The target is a DUF4367 domain-containing protein from Clostridiaceae: MKKNASILLLIALAFTLLACKKDIPEAAYMDFITQLEEMNFSVNAEVTDKDILQGERRWLTVNETEHITVYLYDSGSSMEKDASNIDEGGTGYHNGNDSVEISWVSYPHFYKTDNIIILYVGEDETMIHALEDILGDQFAGYQG

The starting binder is a nanobody, numbered sequentially along its chain: EVQLVESGGGLVQAGGSLRLSCVASGIPLGNGILAWYRQPPGNERDWVATIGPDWIHNADSVKGRFTVSRDNAKNTLYLQMNSLEPEDTATYYCWDQRNLIWGQGTLVTVSS

A model of the two together, with the target as the first chain:
Amino acid sequence: MKKNASILLLIALAFTLLACKKDIPEAAYMDFITQLEEMNFSVNAEVTDKDILQGERRWLTVNETEHITVYLYDSGSSMEKDASNIDEGGTGYHNGNDSVEISWVSYPHFYKTDNIIILYVGEDETMIHALEDILGDQFAGYQG
Amino acid sequence: EVQLVESGGGLVQAGGSLRLSCVASGIPLGNGILAWYRQPPGNERDWVATIGPDWIHNADSVKGRFTVSRDNAKNTLYLQMNSLEPEDTATYYCWDQRNLIWGQGTLVTVSS
């Protein structure tokens, strides 16, 4: 098992097969996009594969250059449970059975609200300030 | 039709370097999740590394020596292999999570 597949790949495959049954509240997600647009960011969004985190993943392209991932959960408590699996630096994910060390291509910034987790991997201070204005302080990742 | 084609394998001395390529056709790589695996002669296929749109996860055995990257404009996944050891001898395969497809593999032989 370990030798033939990454824990990420096994987890992603299993959850993809199971996730199609639940209704996921989208109000917080749509409010987040609206707030970005009210700040004059252009946003293009697409649904994509699950990765490490358990939420349904959305890939946002912001101003055609920056990227944000949003993870949607069926409840605030499901979101908080998954958020608690991310270590303070944002480079580890530990859910009791699995332990994953993550190498990000830039600096990770994790935010949460309602039933969603928002991840920005990057260094653009305009983007970081906008996210803090909308979502408040990061709960994990680079604090620089 | 969807295909993944690996290339860049060959014979190299221990301590040497190789760069493998995996060219996708029939699908854009986009923001997908892709992986490299390897199968040593007479052994099972082992995971090497996985790459998402903004993250990488490497097997412990290759950390610091192998670097995975992607070029979406060329629809290509790369594996840069440095400080090669005889135990890295294997057929290397790329894998696409979304479509559940494998390439045909490229053989790497590391001589001592």

The site spans target strands, carrying Trp59, Val100 to Trp104 and Val121, and loops, including Thr48 to Ile52 and Val105. The binder meets it with Asn31 and Ile33 of CDR1, Pro53 to His57 of CDR2, and Arg98 of CDR3. All structures and outcomes here are computed predictions, and none comes from an assay. Each step is compared with the parent, the best design so far.

Problem. Characterise the effect on binding of serine in place of the binder's Asp54.

Solution. Unfavourable: predicted binding suffers. Asp54 makes a backbone-to-backbone hydrogen bond with the target's Val105 and rests against Val121. Serine could make the same bond, but the variant has no reliable placement, so its contacts are unknown.

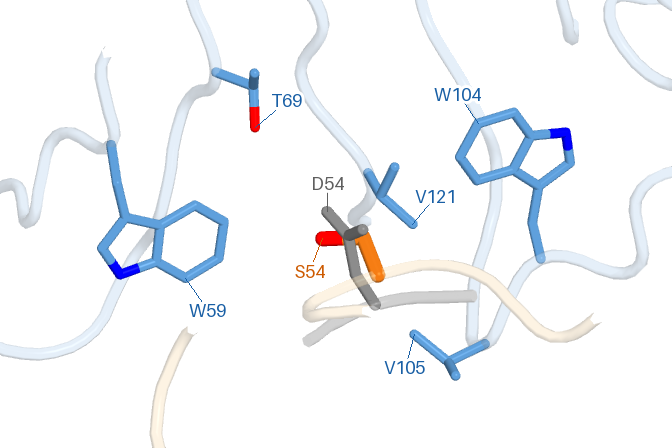
Serine in place of Asp54 near the target's Val105 and Val121, with the old side chain gray, the new one orange and target residues blue. Each close-up shows one of several predicted models, with close polar atoms joined by dashes; the description keeps to bonds found in a majority of the models.

Problem. Does aspartate in place of the binder's Asn31 improve complementarity with the target?

Solution. No, modelled binding worsens, and the pose is uncertain. Asn31 hydrogen-bonds to the target's Thr48 and lies against Trp59. Aspartate keeps the shape but trades a hydrogen-bond donor for a negative charge, which may not suit this spot.

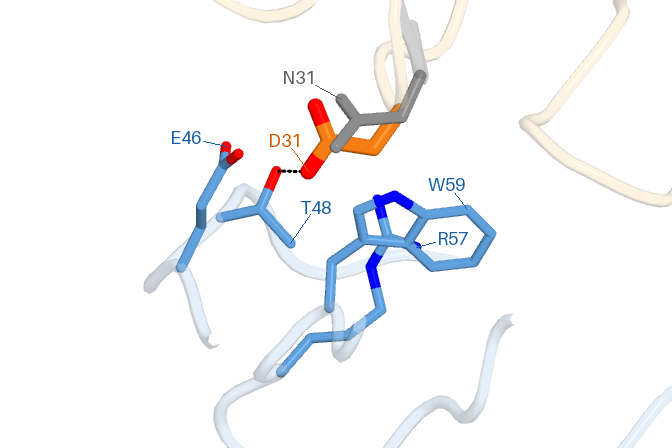
Aspartate in place of Asn31, with the target's Glu46, Thr48 and Trp59.

Problem. Is binding impaired by arginine in place of the binder's Asn31?

Solution. Yes, it is predicted to be impaired, with no dependable pose. Arginine can donate hydrogen bonds, but is perhaps too long to meet the target's Thr48 and Trp59 as asparagine does.

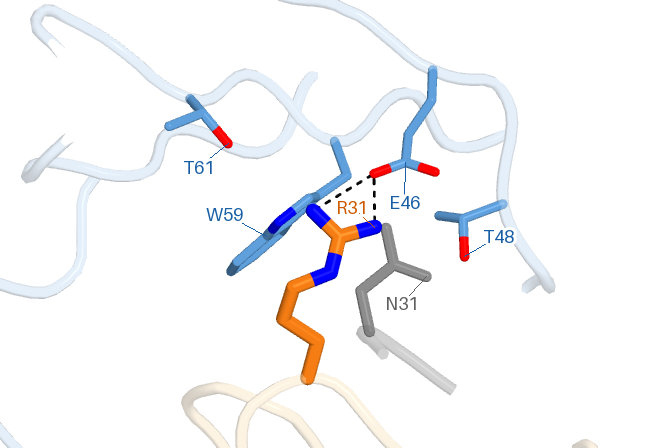
Arginine in place of Asn31, with the target's Glu46, Thr48 and Trp59.

Problem. True or false: glycine in place of the binder's Asp54 would favor binding.

Solution. False; it is expected to disfavor binding, and the binder cannot be placed with confidence. Glycine leaves no side chain to lean on the target's Val121, and may loosen the backbone that pairs with Val105.

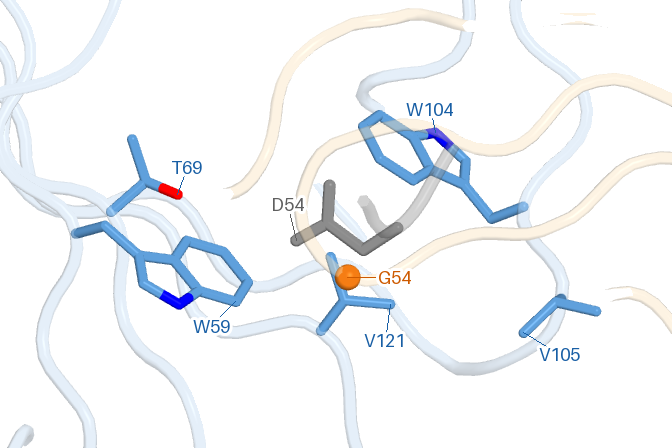
Glycine in place of Asp54, with the target's Trp59, Val105 and Val121.

Problem. Can you tell whether threonine in place of the binder's Asn31 improves or worsens binding?

Solution. It worsens predicted binding and leaves the pose unresolved. Threonine is neutral and polar, but shorter and branched. Taken with aspartate and arginine, this suggests that the target's Thr48 and Trp59 suit both the reach and the amide of asparagine.

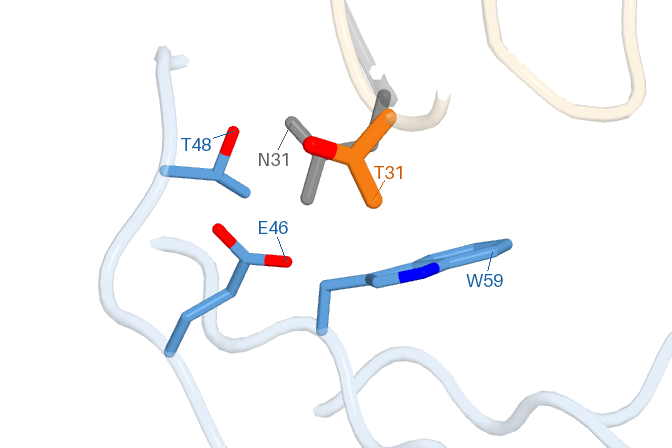
Threonine in place of Asn31, with the target's Glu46, Thr48 and Trp59.

Problem. What is the effect on binding of lysine in place of the binder's Arg98?

Solution. Unfavourable: computed binding suffers, and no trustworthy pose emerges. Arg98 hydrogen-bonds to the target's Thr48 and forms a salt bridge with Asp49. Lysine keeps the charge, but its single amino group may serve two partners less well than arginine's broad guanidinium.

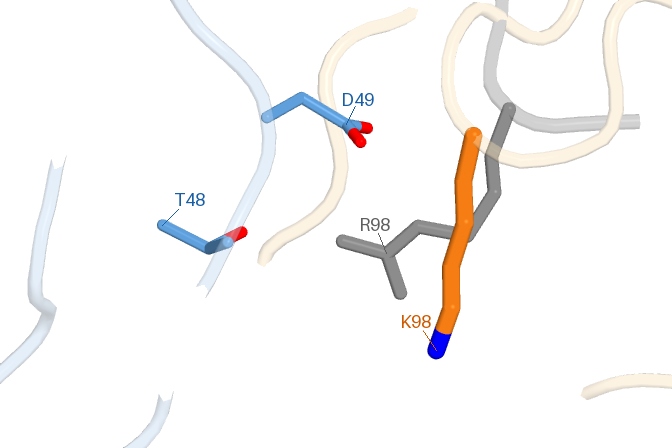
Lysine in place of Arg98, with the target's Thr48 and Asp49.

Problem. Does threonine in place of the binder's Ile56 improve the fit to the target?

Solution. Yes, predicted binding improves. Both residues make the same backbone-to-backbone hydrogen bond with the target's Ser103, so the contacts do not explain the gain. Threonine keeps the branching that suits an extended strand while exposing less greasy surface, which may help. Thr56 is carried forward.

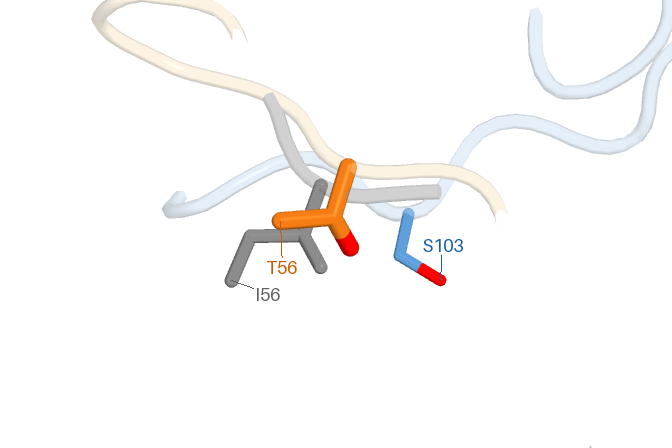
Threonine in place of Ile56, with the target's Ser103.

Problem. Is binding impaired by threonine in place of the binder's Asp54?

Solution. Yes, modelled binding is impaired. In this parent, Asp54 touches the target's Trp59 and Val121 and pairs with the Val105 backbone. Threonine retains all this and adds packing against Val105, so the contacts leave the loss unexplained.

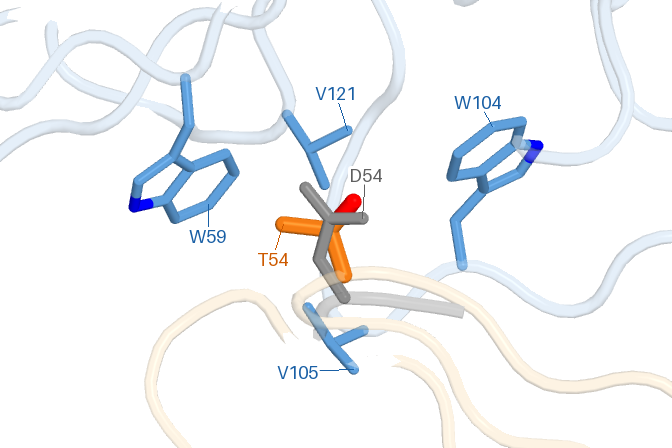
Threonine in place of Asp54, with the target's Trp59, Val105 and Val121.

Problem. True or false: with Thr56 present, serine in place of the binder's Asp54 would favor binding.

Solution. False; it is predicted to disfavor binding strongly, and again the pose is unreliable. Serine, glycine and threonine all reach less far than aspartate, so the target's Trp59 and Val121 may call for some length here.

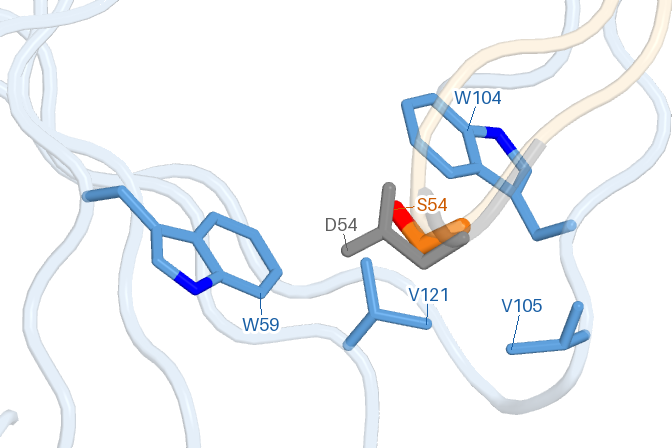
Serine in place of Asp54, laid onto the parent's pose, with the target's Trp59, Val105 and Val121.

Problem. Does leucine in place of the binder's Ile33 improve or worsen binding?

Solution. It worsens predicted binding. Ile33 lies against the target's Asp51 and Arg57, whereas leucine keeps only Asp51. The two are the same size, so moving the branch away from the backbone probably spoils the fit.

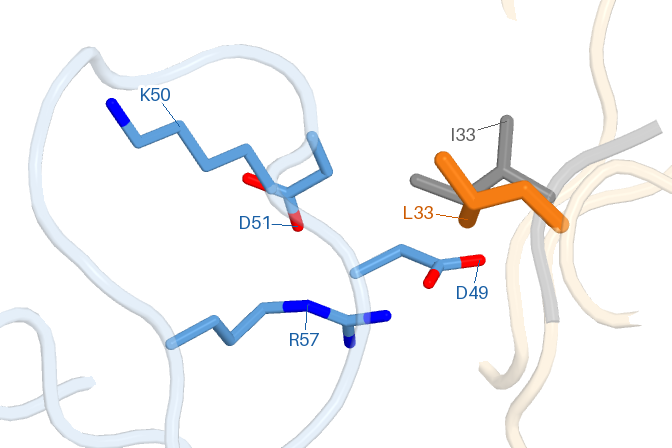
Leucine in place of Ile33, with the target's Asp51 and Arg57.

Problem. Characterise the effect on binding of tyrosine in place of the binder's Ile33.

Solution. Very unfavourable: predicted binding suffers greatly, and the variant finds no convincing placement. The space that isoleucine occupies beside the target's Asp51 and Arg57 may be too tight for an aromatic ring.

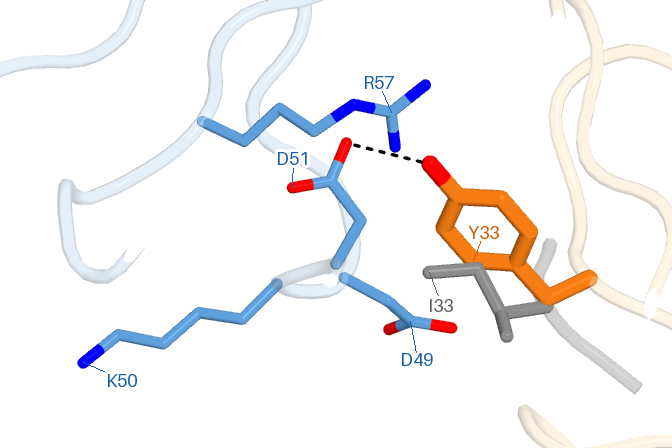
Tyrosine in place of Ile33, with the target's Asp51 and Arg57.

Problem. Does isoleucine in place of the binder's His57 improve complementarity at the interface?

Solution. Yes, computed binding improves greatly. Histidine touches only the target's Val100, while isoleucine nestles against Ile52, Val100 and Ile102. This hydrocarbon patch plausibly prefers an aliphatic partner to a polar ring, though the pose also shifts, so the gain may not be purely local. Ile57 joins the parent.

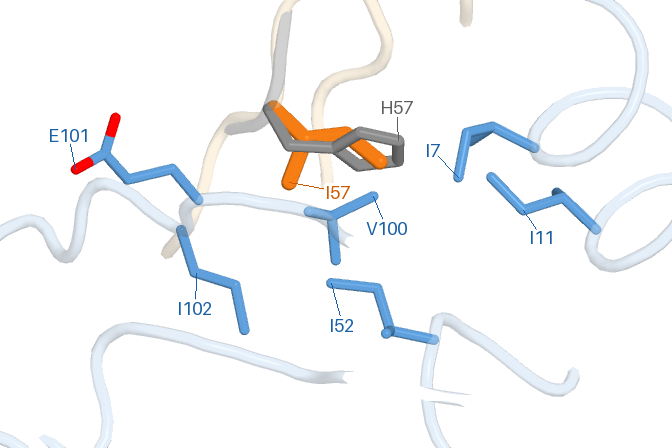
Isoleucine in place of His57, with the old binder laid onto the new pose beside the target's Ile52, Val100 and Ile102.

Problem. Is binding impaired by glutamine in place of the binder's Asp54?

Solution. Not at all; it is predicted to be enhanced. In the shifted parent, Asp54 has its backbone bond to the target's Val105 and its contact with Val121. Glutamine keeps both and adds packing on Trp59 and Val105. Elsewhere, the binder's Trp55 gains the target's Leu8, and Ile57 loses the target's Ile52.

Threonine touched the same residues as glutamine and fared worse, albeit in an earlier parent, so contacts alone cannot be the reason. A longer, uncharged side chain may lie more comfortably across this nonpolar surface. Gln54 is kept.

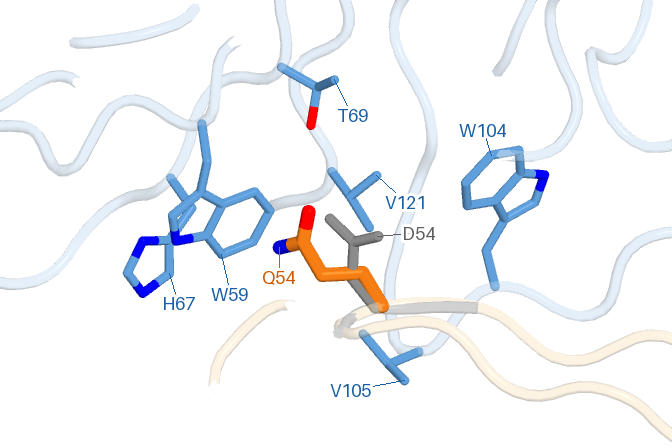
Glutamine in place of Asp54, with the target's Trp59, Val105 and Val121.

Problem. True or false: valine in place of the binder's Ile33 would favor binding.

Solution. True, as modelled. Isoleucine here touches only the target's Asp51. Valine keeps that contact, packs against Asp49 and hydrogen-bonds to it through backbone. The binder's Arg98 also comes to rest on Asp49, while its Thr50, Trp55 and Ile57 all leave the target's Leu8. Considering leucine and tyrosine too, a compact side chain branched near the backbone seems to let this loop approach best. Val33 is carried forward.

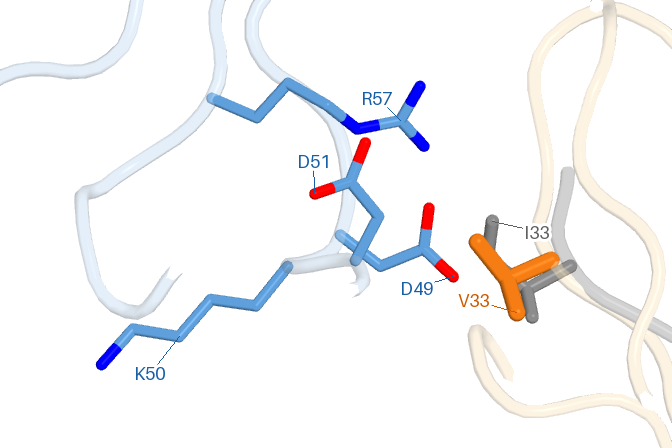
Valine in place of Ile33, with the target's Asp49 and Asp51.

Problem. Can you tell whether glutamate in place of the binder's Ile57 improves or worsens binding?

Solution. It worsens predicted binding by a wide margin. Isoleucine covers the target's Val100 and Ile102, and glutamate retains only Val100. The binder's Val33 also loses its packing on the target's Asp49, and a hydrogen bond gained between Arg98 and the target's Thr48 does not compensate. A negative charge on a hydrophobic patch, near the target's Glu101, is the likely cost.

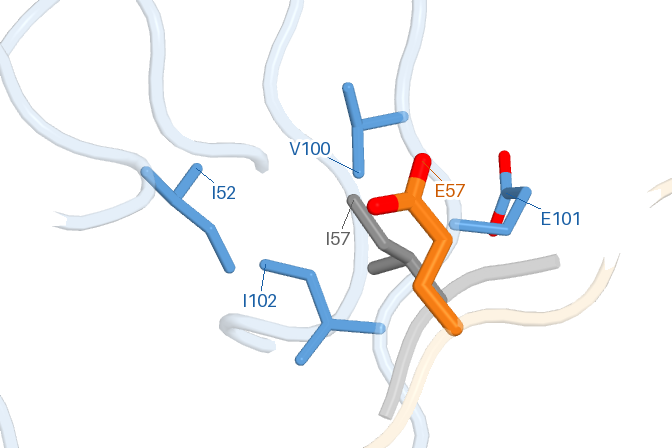
Glutamate in place of Ile57, with the target's Val100, Glu101 and Ile102.

The best design carries four substitutions, giving Val33, Gln54, Thr56 and Ile57. Its predicted binding is far better than the starting binder's, and its interface is modelled with confidence.

Its sequence is: EVQLVESGGGLVQAGGSLRLSCVASGIPLGNGVLAWYRQPPGNERDWVATIGPQWTINADSVKGRFTVSRDNAKNTLYLQMNSLEPEDTATYYCWDQRNLIWGQGTLVTVSS

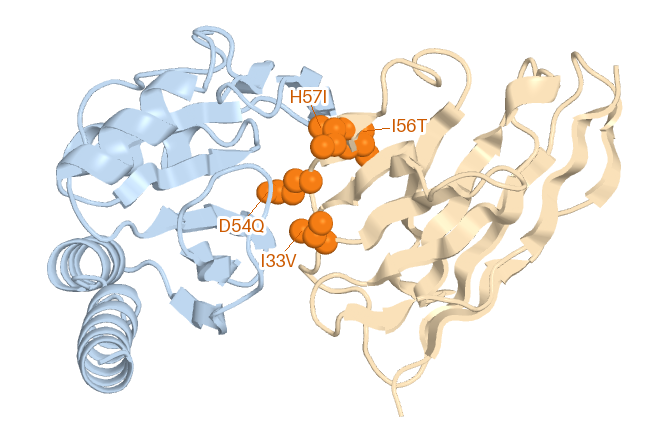
The whole final complex, with the target pale blue, the binder pale orange and the substituted side chains as orange spheres.

What does this target want? The predictions favor a CDR2 that pairs its backbone with the target's Ser103 and Val105, using threonine at binder position 56 and a long, neutral glutamine at 54. They favor an aliphatic side chain at 57, over the target's Val100 and Ile102. The binder's Pro53 rests on the target's Trp59, and its Trp55 on Asp51, Ile52, Ile102 and Trp104, though neither was varied.

In CDR1, they favor a compact valine at 33 and asparagine at 31, which in the final model hydrogen-bonds to the target's Glu46, Thr48 and Arg57. Arginine is preferred to lysine at 98, although it ends up packing on the target's Asp49 without its original salt bridge. Two untested binder residues add polar contacts: Gln97 with the target's Asp49 and Lys50, and framework Lys63 with Glu101.

The predictions argue against glycine, serine or threonine at 54, leucine or tyrosine at 33, aspartate, arginine or threonine at 31, and histidine or glutamate at 57.